# Side-chain swaps in a minibinder against steroid delta-isomerase

The target is a steroid delta-isomerase from Xanthobacteraceae.

Target sequence: MTHSEGTDVTLTREQMLRHAEAWIAAWNRRDVEAVLSAFADNARFRSPFALQVTGRAALEGRPAIEAYWRQALARIERLEFRLLAAICDEPGQRMVVHYEATLGDTTRRACEIFVFRGGLKIEAEALYGDTAALPAGG

Starting binder: GYRDILKSERFKKFIKLLDEIEDLLEKLEDTMDEKLYSKAKKIYSYKQGGIAAPAFLVWRFGDEESAEALEKAMDENEDELKKILKILKASS

Co-folded model of the target and the binder:
Amino acid sequence: MTHSEGTDVTLTREQMLRHAEAWIAAWNRRDVEAVLSAFADNARFRSPFALQVTGRAALEGRPAIEAYWRQALARIERLEFRLLAAICDEPGQRMVVHYEATLGDTTRRACEIFVFRGGLKIEAEALYGDTAALPAGG
Amino acid sequence: GYRDILKSERFKKFIKLLDEIEDLLEKLEDTMDEKLYSKAKKIYSYKQGGIAAPAFLVWRFGDEESAEALEKAMDENEDELKKILKILKASS
């Protein structure tokens, strides 16, 4: 069994960096369709919350991911993401987006790891840091 | 507080319902009628996301509004999830 080398799509480092910027911008616009557009139909979304609560690491497939993000976003009155860095592994076709996520009145540093296959995201994993607190007034 | 809903017997029982469905979908992937499987999996996936969202909001915000959203989501989706489970059990 052989596959044509000319039919495989891979992303360059520069395309991954532009993807990180677009992903942050799409979230800040609350544009769930733009966020979903890069996902494969059978993609998985992993989260430490999902594992901790359900005993399973992932939401399976675009319908689950779409329902999750649309319904969560509908109840979040303030969302503001700020890109800190994008760390790319071009040979491995994966990247880490390091960002700050303000939801409501609290900010967390977060990472989201993307794995690409054929130019599409087949996996995204969210990792959440501690809640950022304002310094005491002194 | 409101985050305690995530430890409640109601929520634990609901998560077990989701887990049973997912285990059967994994077992039946290659043996069940393809059209029926695809439909059941799509509906299950959509509802899994719809439960995960208000559960996440409870975890993130820990407020009454989020807890009420999770209760409502469980109420609205339980019957169809049980129907899916029944179909999958009949196919196993």

None of these binders has been made or assayed; all structures and binding effects are predictions.

## Mutant 1: D23->R, K42->M

The starting binder is our template, the best design so far. Its D23 forms a salt bridge with target R56, while its K42 has no steady partner. Predicted affinity decreases sharply, and no reliable pose emerges. Placing arginine beside arginine plausibly turns attraction into repulsion.

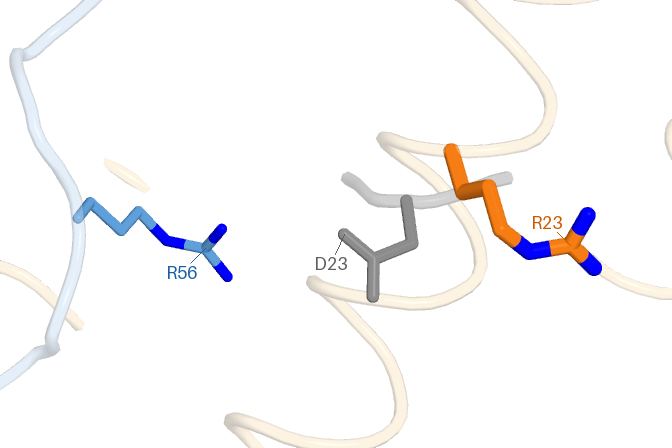
D23->R beside target R56, with the old side chain gray, the new one orange and target residues blue. Here and below, any dashes link polar atoms that lie close in one sampled model; a bond that most other predictions lack is treated as absent in the text.

## Mutant 2: K42->H, A53->L, A69->I

Besides the free K42, this changes binder A53, nestled against target Y68, Q71 and A72, and binder A69, against target R75. The predicted loss is large, with no dependable placement. Leucine may be too big for the space at 53.

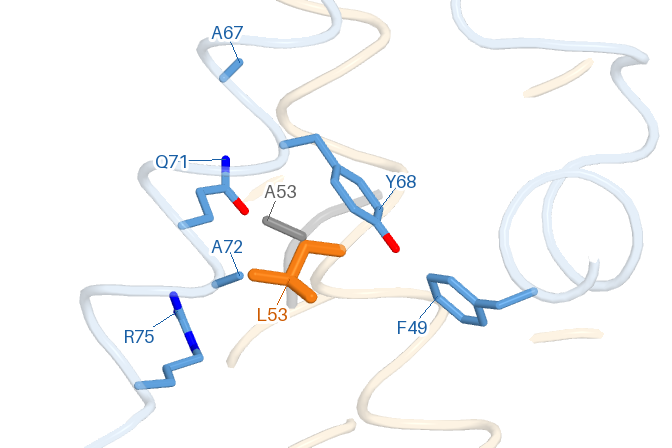
A53->L near target Y68, Q71 and A72.

## Mutant 3: S45->K, R60->D

Binder S45 rests on target A64, and binder R60 hydrogen-bonds to the target backbone at L103 and T106. The mutant is inferior by the score. In a shifted pose, K45 pairs with target E60 and D60 hydrogen-bonds to target Y68. These bonds apparently cannot replace arginine's long reach to the backbone.

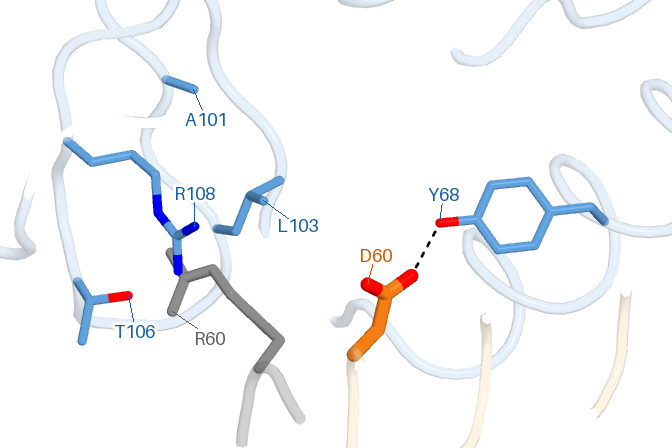
R60->D with target Y68, L103 and T106.

## Mutant 4: I15->L, L57->E, F61->Y

Binder I15 touches target T54, L57 touches target R75 and I76, and F61 touches target I76 and L103. Predicted affinity decreases. The binder shifts: L15 meets target V53 and T54, and Y61 meets target R75, but E57 makes only glancing contact. Lost hydrophobic packing is a likely cost.

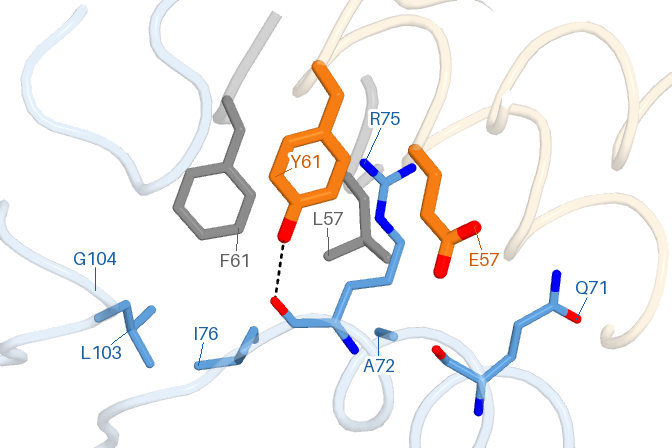
L57->E and F61->Y near target R75, I76 and L103.

## Mutant 5: G50->S, F56->I, F61->H

Binder G50 grazes target A67 and Q71, F56 sits among target F49, Y68, L103 and Y128, and F61 covers target I76 and L103. By the model, binding is far less likely, and no pose is trustworthy. Removing both phenylalanines probably strips the hydrophobic center.

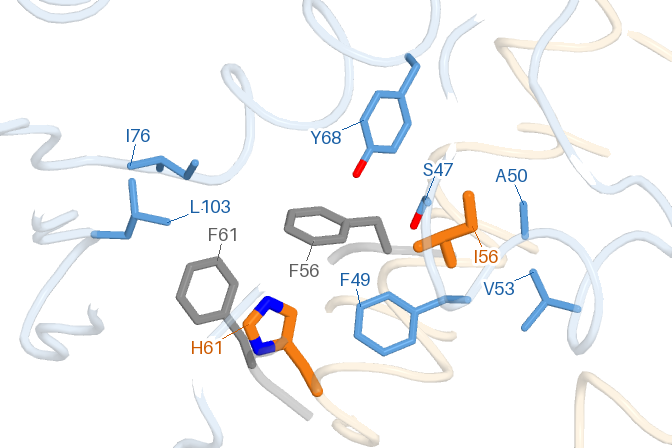
F56->I and F61->H among target F49, Y68, I76 and L103.

## Mutant 6: D23->W, G50->K, A53->I

Binder D23 pairs with target R56, while binder G50 and A53 face the target helix bearing Q71. The result is a predicted loss. The pose moves, W23 and K50 find no steady partners, and I53 lands on target A64. Added bulk may push the binder off its seat.

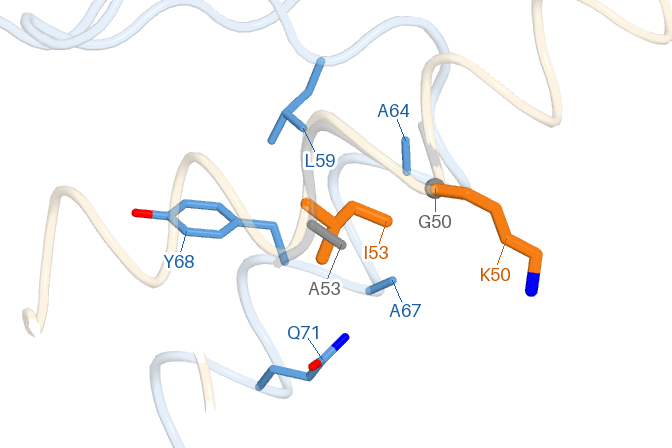
A53->I and G50->K near target A64, Y68 and Q71, with the old binder overlaid on the new pose.

## Mutant 7: I15->Y, E22->K, F56->A

Binder I15 contacts target T54, E22 pairs with target R56, and F56 lies in the target's aromatic cluster. The swaps are predicted to destabilize the complex severely, leaving its geometry uncertain. Charge reversal and a cavity at 56 could both contribute.

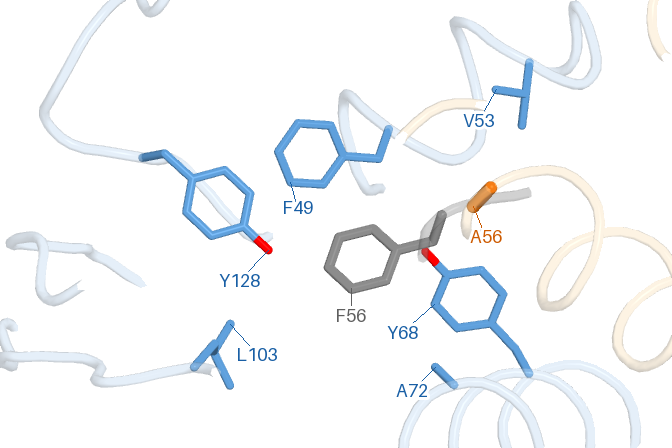
F56->A among target F49, Y68, L103 and Y128.

## Mutant 8: Y46->I, A55->F, R60->G

Binder Y46 leans on target A67, A55 brushes target F49, and R60 holds the target backbone. This mutant is far inferior by the score and lacks a credible pose. Glycine removes arginine's hydrogen bonds and may loosen the helix, while F55 may crowd the interface.

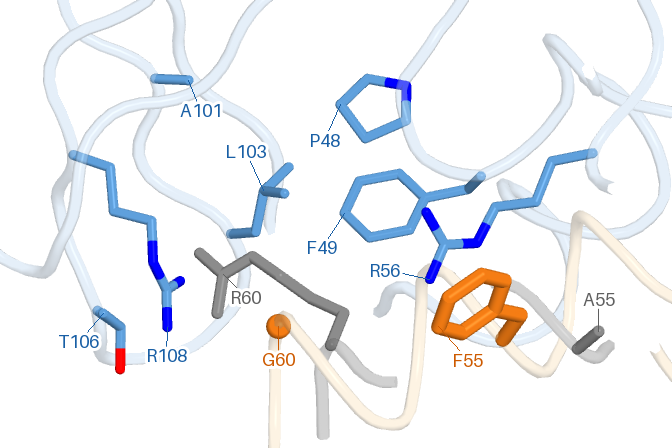
R60->G and A55->F with target F49, L103 and T106.

## Mutant 9: K42->I, A52->I

Binder K42 makes no lasting contact, whereas A52 lies against target Y68. Predicted affinity decreases steeply, without a settled pose. Isoleucine branches at its beta carbon, so it may put bulk too close to the helix at 52.

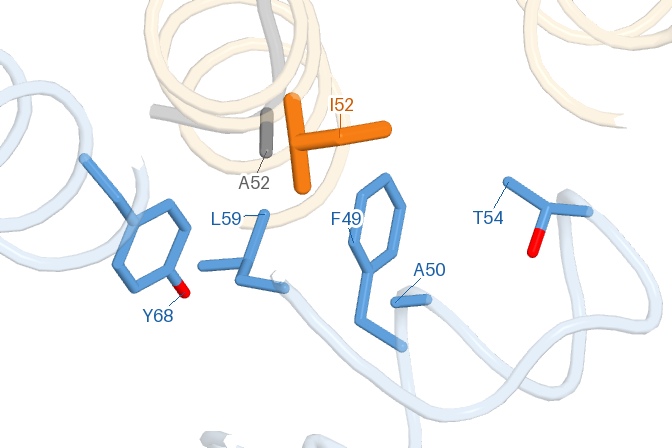
A52->I near target T54, L59 and Y68.

## Mutant 10: S45->G, G50->A, L57->N

Binder S45 touches target A64, G50 skims target A67 and Q71, and L57 meets target R75 and I76. A large predicted loss follows, and the docking is unresolved. Glycine and asparagine are poor helix formers, which may compound the loss of leucine's packing.

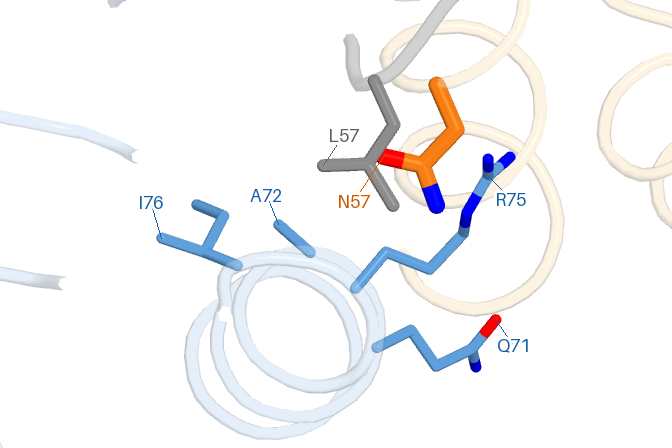
L57->N beside target R75 and I76.

## Mutant 11: F11->L, F56->I

Binder F11 covers target V53, and F56 contacts target F49, Y68, L103 and Y128. The model finds this mutant much less likely to bind and cannot place it reliably. Smaller aliphatic groups presumably lack the rings' broad contact surface.

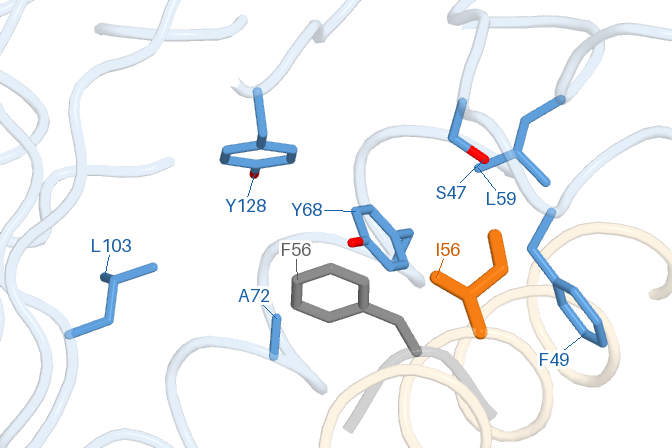
F56->I among target F49, Y68 and Y128.

## Mutant 12: F11->N, A52->V, F56->L

The same phenylalanines change, along with binder A52 on target Y68. Predicted affinity decreases greatly, with no convincing pose. Leucine may be another poor substitute at 56, though beta-branched V52 and polar N11 are also suspects.

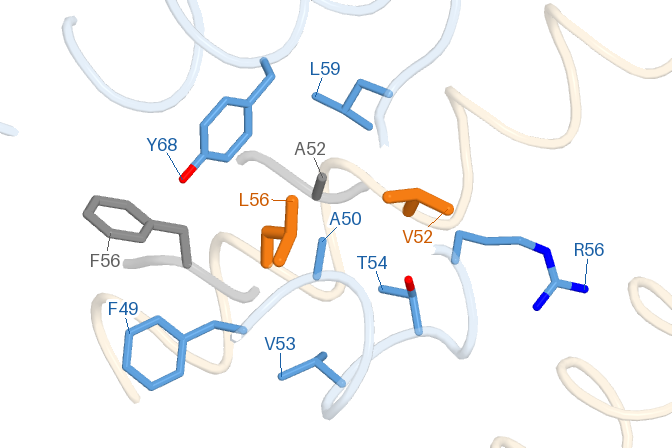
F56->L and A52->V near target F49, L59 and Y68.

## Mutant 13: F56->M, W59->I

Binder F56 and W59 share target F49 and Y128. Replacing both brings a heavy predicted loss and an undefined pose. Even flexible methionine, paired with isoleucine, seems unable to mimic the two flat side chains.

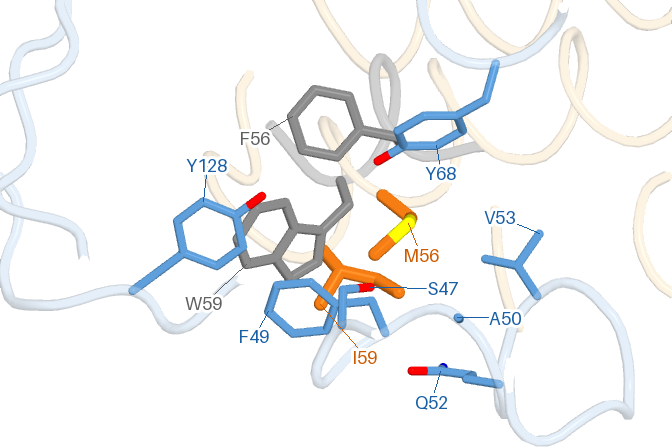
F56->M and W59->I with target F49, Y68 and Y128.

## Mutant 14: Y46->E, A53->G

Binder Y46 rests on target A67, and A53 on target Y68, Q71 and A72. Predicted affinity increases greatly, and this mutant becomes the template.

Both new residues touch the target only lightly. Elsewhere, binder S45 gains packing against target P63 and a hydrogen bond to the backbone of target A64, although some contacts go, including binder L57 with target I76. Trimming side chains may let the helices settle closer, consistent with the losses when 53 is enlarged. Neither swap is tested alone, so the credit cannot be divided.

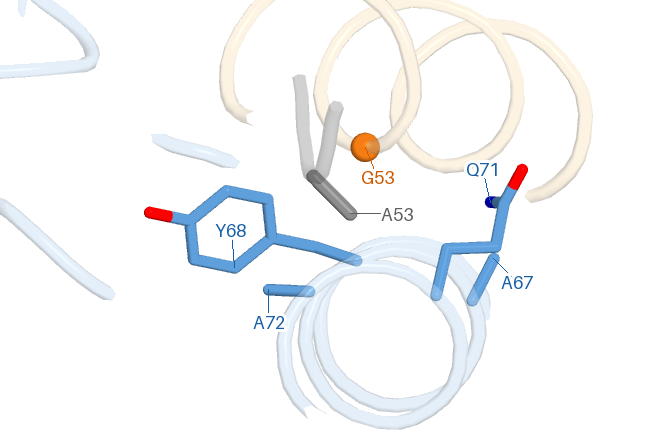
A53->G facing target Y68, Q71 and A72.

## Mutant 15: A52->I, W59->K

In the new template, A52 contacts target Y68 and W59 contacts target F49. The swaps are predicted to destabilize the complex strongly, and no clear pose remains. Beta branching may again interfere, and lysine probably suits the aromatic surface poorly.

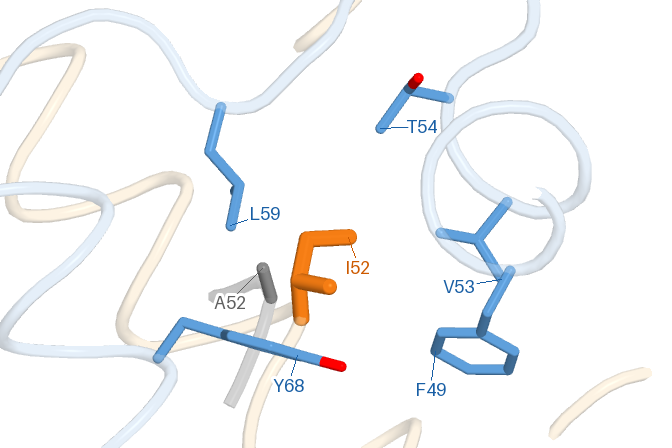
A52->I near target F49, T54, L59 and Y68.

## Mutant 16: E46->L, F61->L

Binder E46 grazes target P63, A64 and A67, and F61 now lies against target R75. The mutant is far inferior by the score. L46 stays marginal, L61 has no steady partner, and binder S45 and G49 lose hydrogen bonds to target A64 and Q71. Leucine may be too short at 61, or disturb the helix's seating at 46.

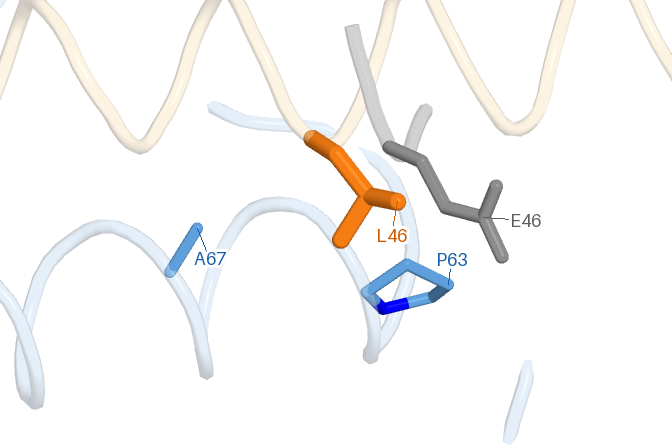
E46->L beside target P63 and A67.

## Mutant 17: E22->S, S66->T

Binder E22 touches target R56 and the like-charged E60, while binder S66 brushes target R75. Predicted affinity is essentially unchanged, so the template stays. S22 hydrogen-bonds to target R56 and T66 rests on target R75, but binder G49 loses its bond to target Q71. Small effects may cancel.

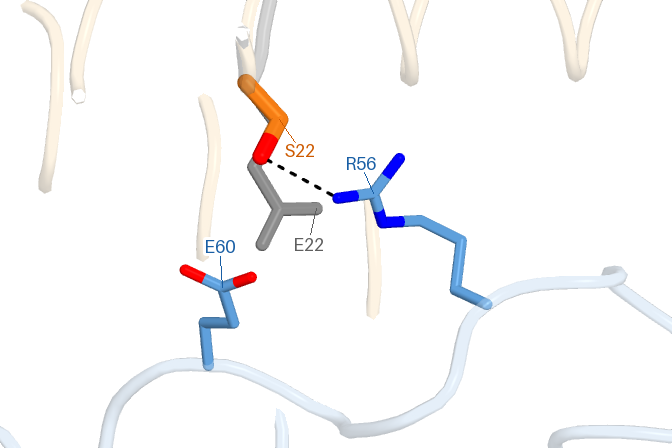
E22->S with target R56 and E60.

## Mutant 18: S45->G, G50->E, A52->L

Binder S45 hydrogen-bonds to the target backbone at E60 and A64, G50 skims target A67 and Q71, and A52 touches target Y68. The predicted loss is large. L52 reaches target F49, T54, L59 and Y68, but G45 and E50 hardly engage. Binder Q48 also loses its bonds to the backbone of target A58 and E60. Dismantling this polar network probably outweighs the added packing.

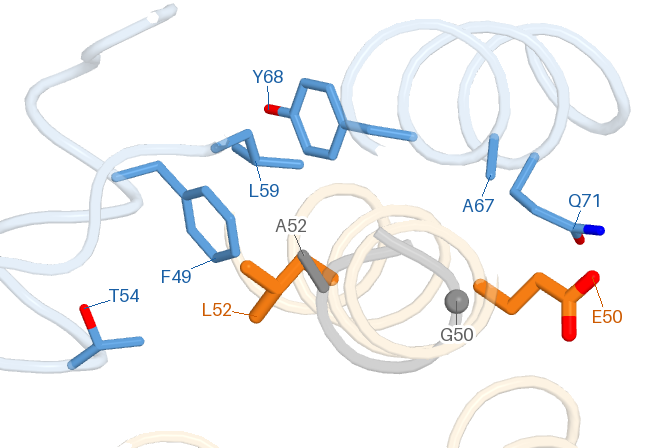
A52->L and G50->E among target T54, L59, Y68 and Q71.

## Mutant 19: D19->N, K41->F, A52->L

Binder D19 forms a salt bridge with target R56, K41 has no steady partner, and A52 touches target Y68. The result is a predicted gain, and the swaps join the template.

N19 trades the salt bridge for packing against target R56 and a hydrogen bond to the backbone of target T54. F41 covers target E60 and G61, and L52 spans target T54, L59 and Y68. Leucine branches farther out than isoleucine or valine, so it may fill this hollow usefully when binder S45 is retained. Any of the three swaps could contribute.

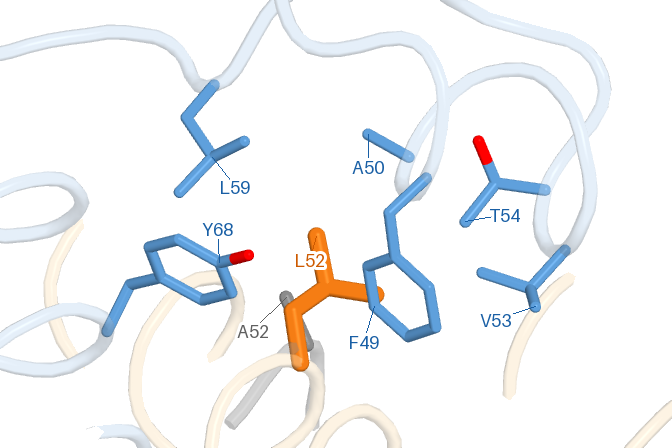
A52->L among target T54, L59 and Y68.

## The resulting design

Mutant 19 is the best overall, far superior to the start by the score. It carries D19->N, K41->F, Y46->E, A52->L and A53->G.

Final binder: GYRDILKSERFKKFIKLLNEIEDLLEKLEDTMDEKLYSKAFKIYSEKQGGILGPAFLVWRFGDEESAEALEKAMDENEDELKKILKILKASS

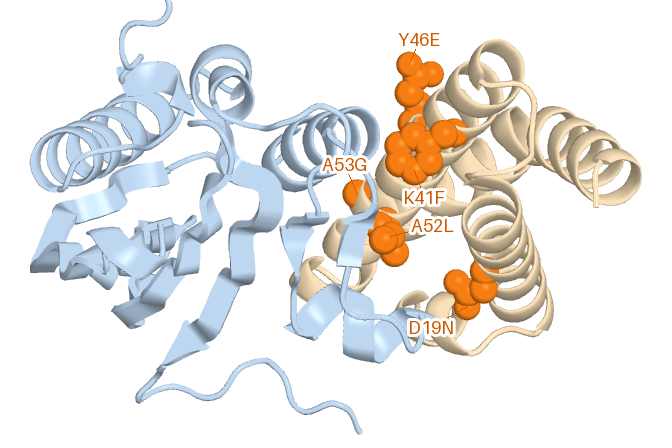
The final complex, with the target pale blue, the binder pale orange and side chains changed from the start as orange spheres.

## What this target wants

The predictions favor a binder helix with a hydrophobic face: F56 and W59 against target F49, L52 against target L59 and Y68, L57 on target A72, and F61 on target R75. They favor small residues at binder 50 and 53, and accommodate an aromatic at 41.

Around that face, the preferred design hydrogen-bonds to the target backbone through binder N19, S45, Q48 and R60. Acidic residues meet the target's arginines: binder E22 and D23 pair with target R56, and binder D63 and E65 with target R75. Serine also appears tolerable at 22.

The predictions disfavor removing the binder's central aromatics, beta branching at 52, bulk at 53, glycine at 45 or 60, and positive charge facing target R56. Because every mutant combines swaps, these preferences remain inferences from the overall pattern.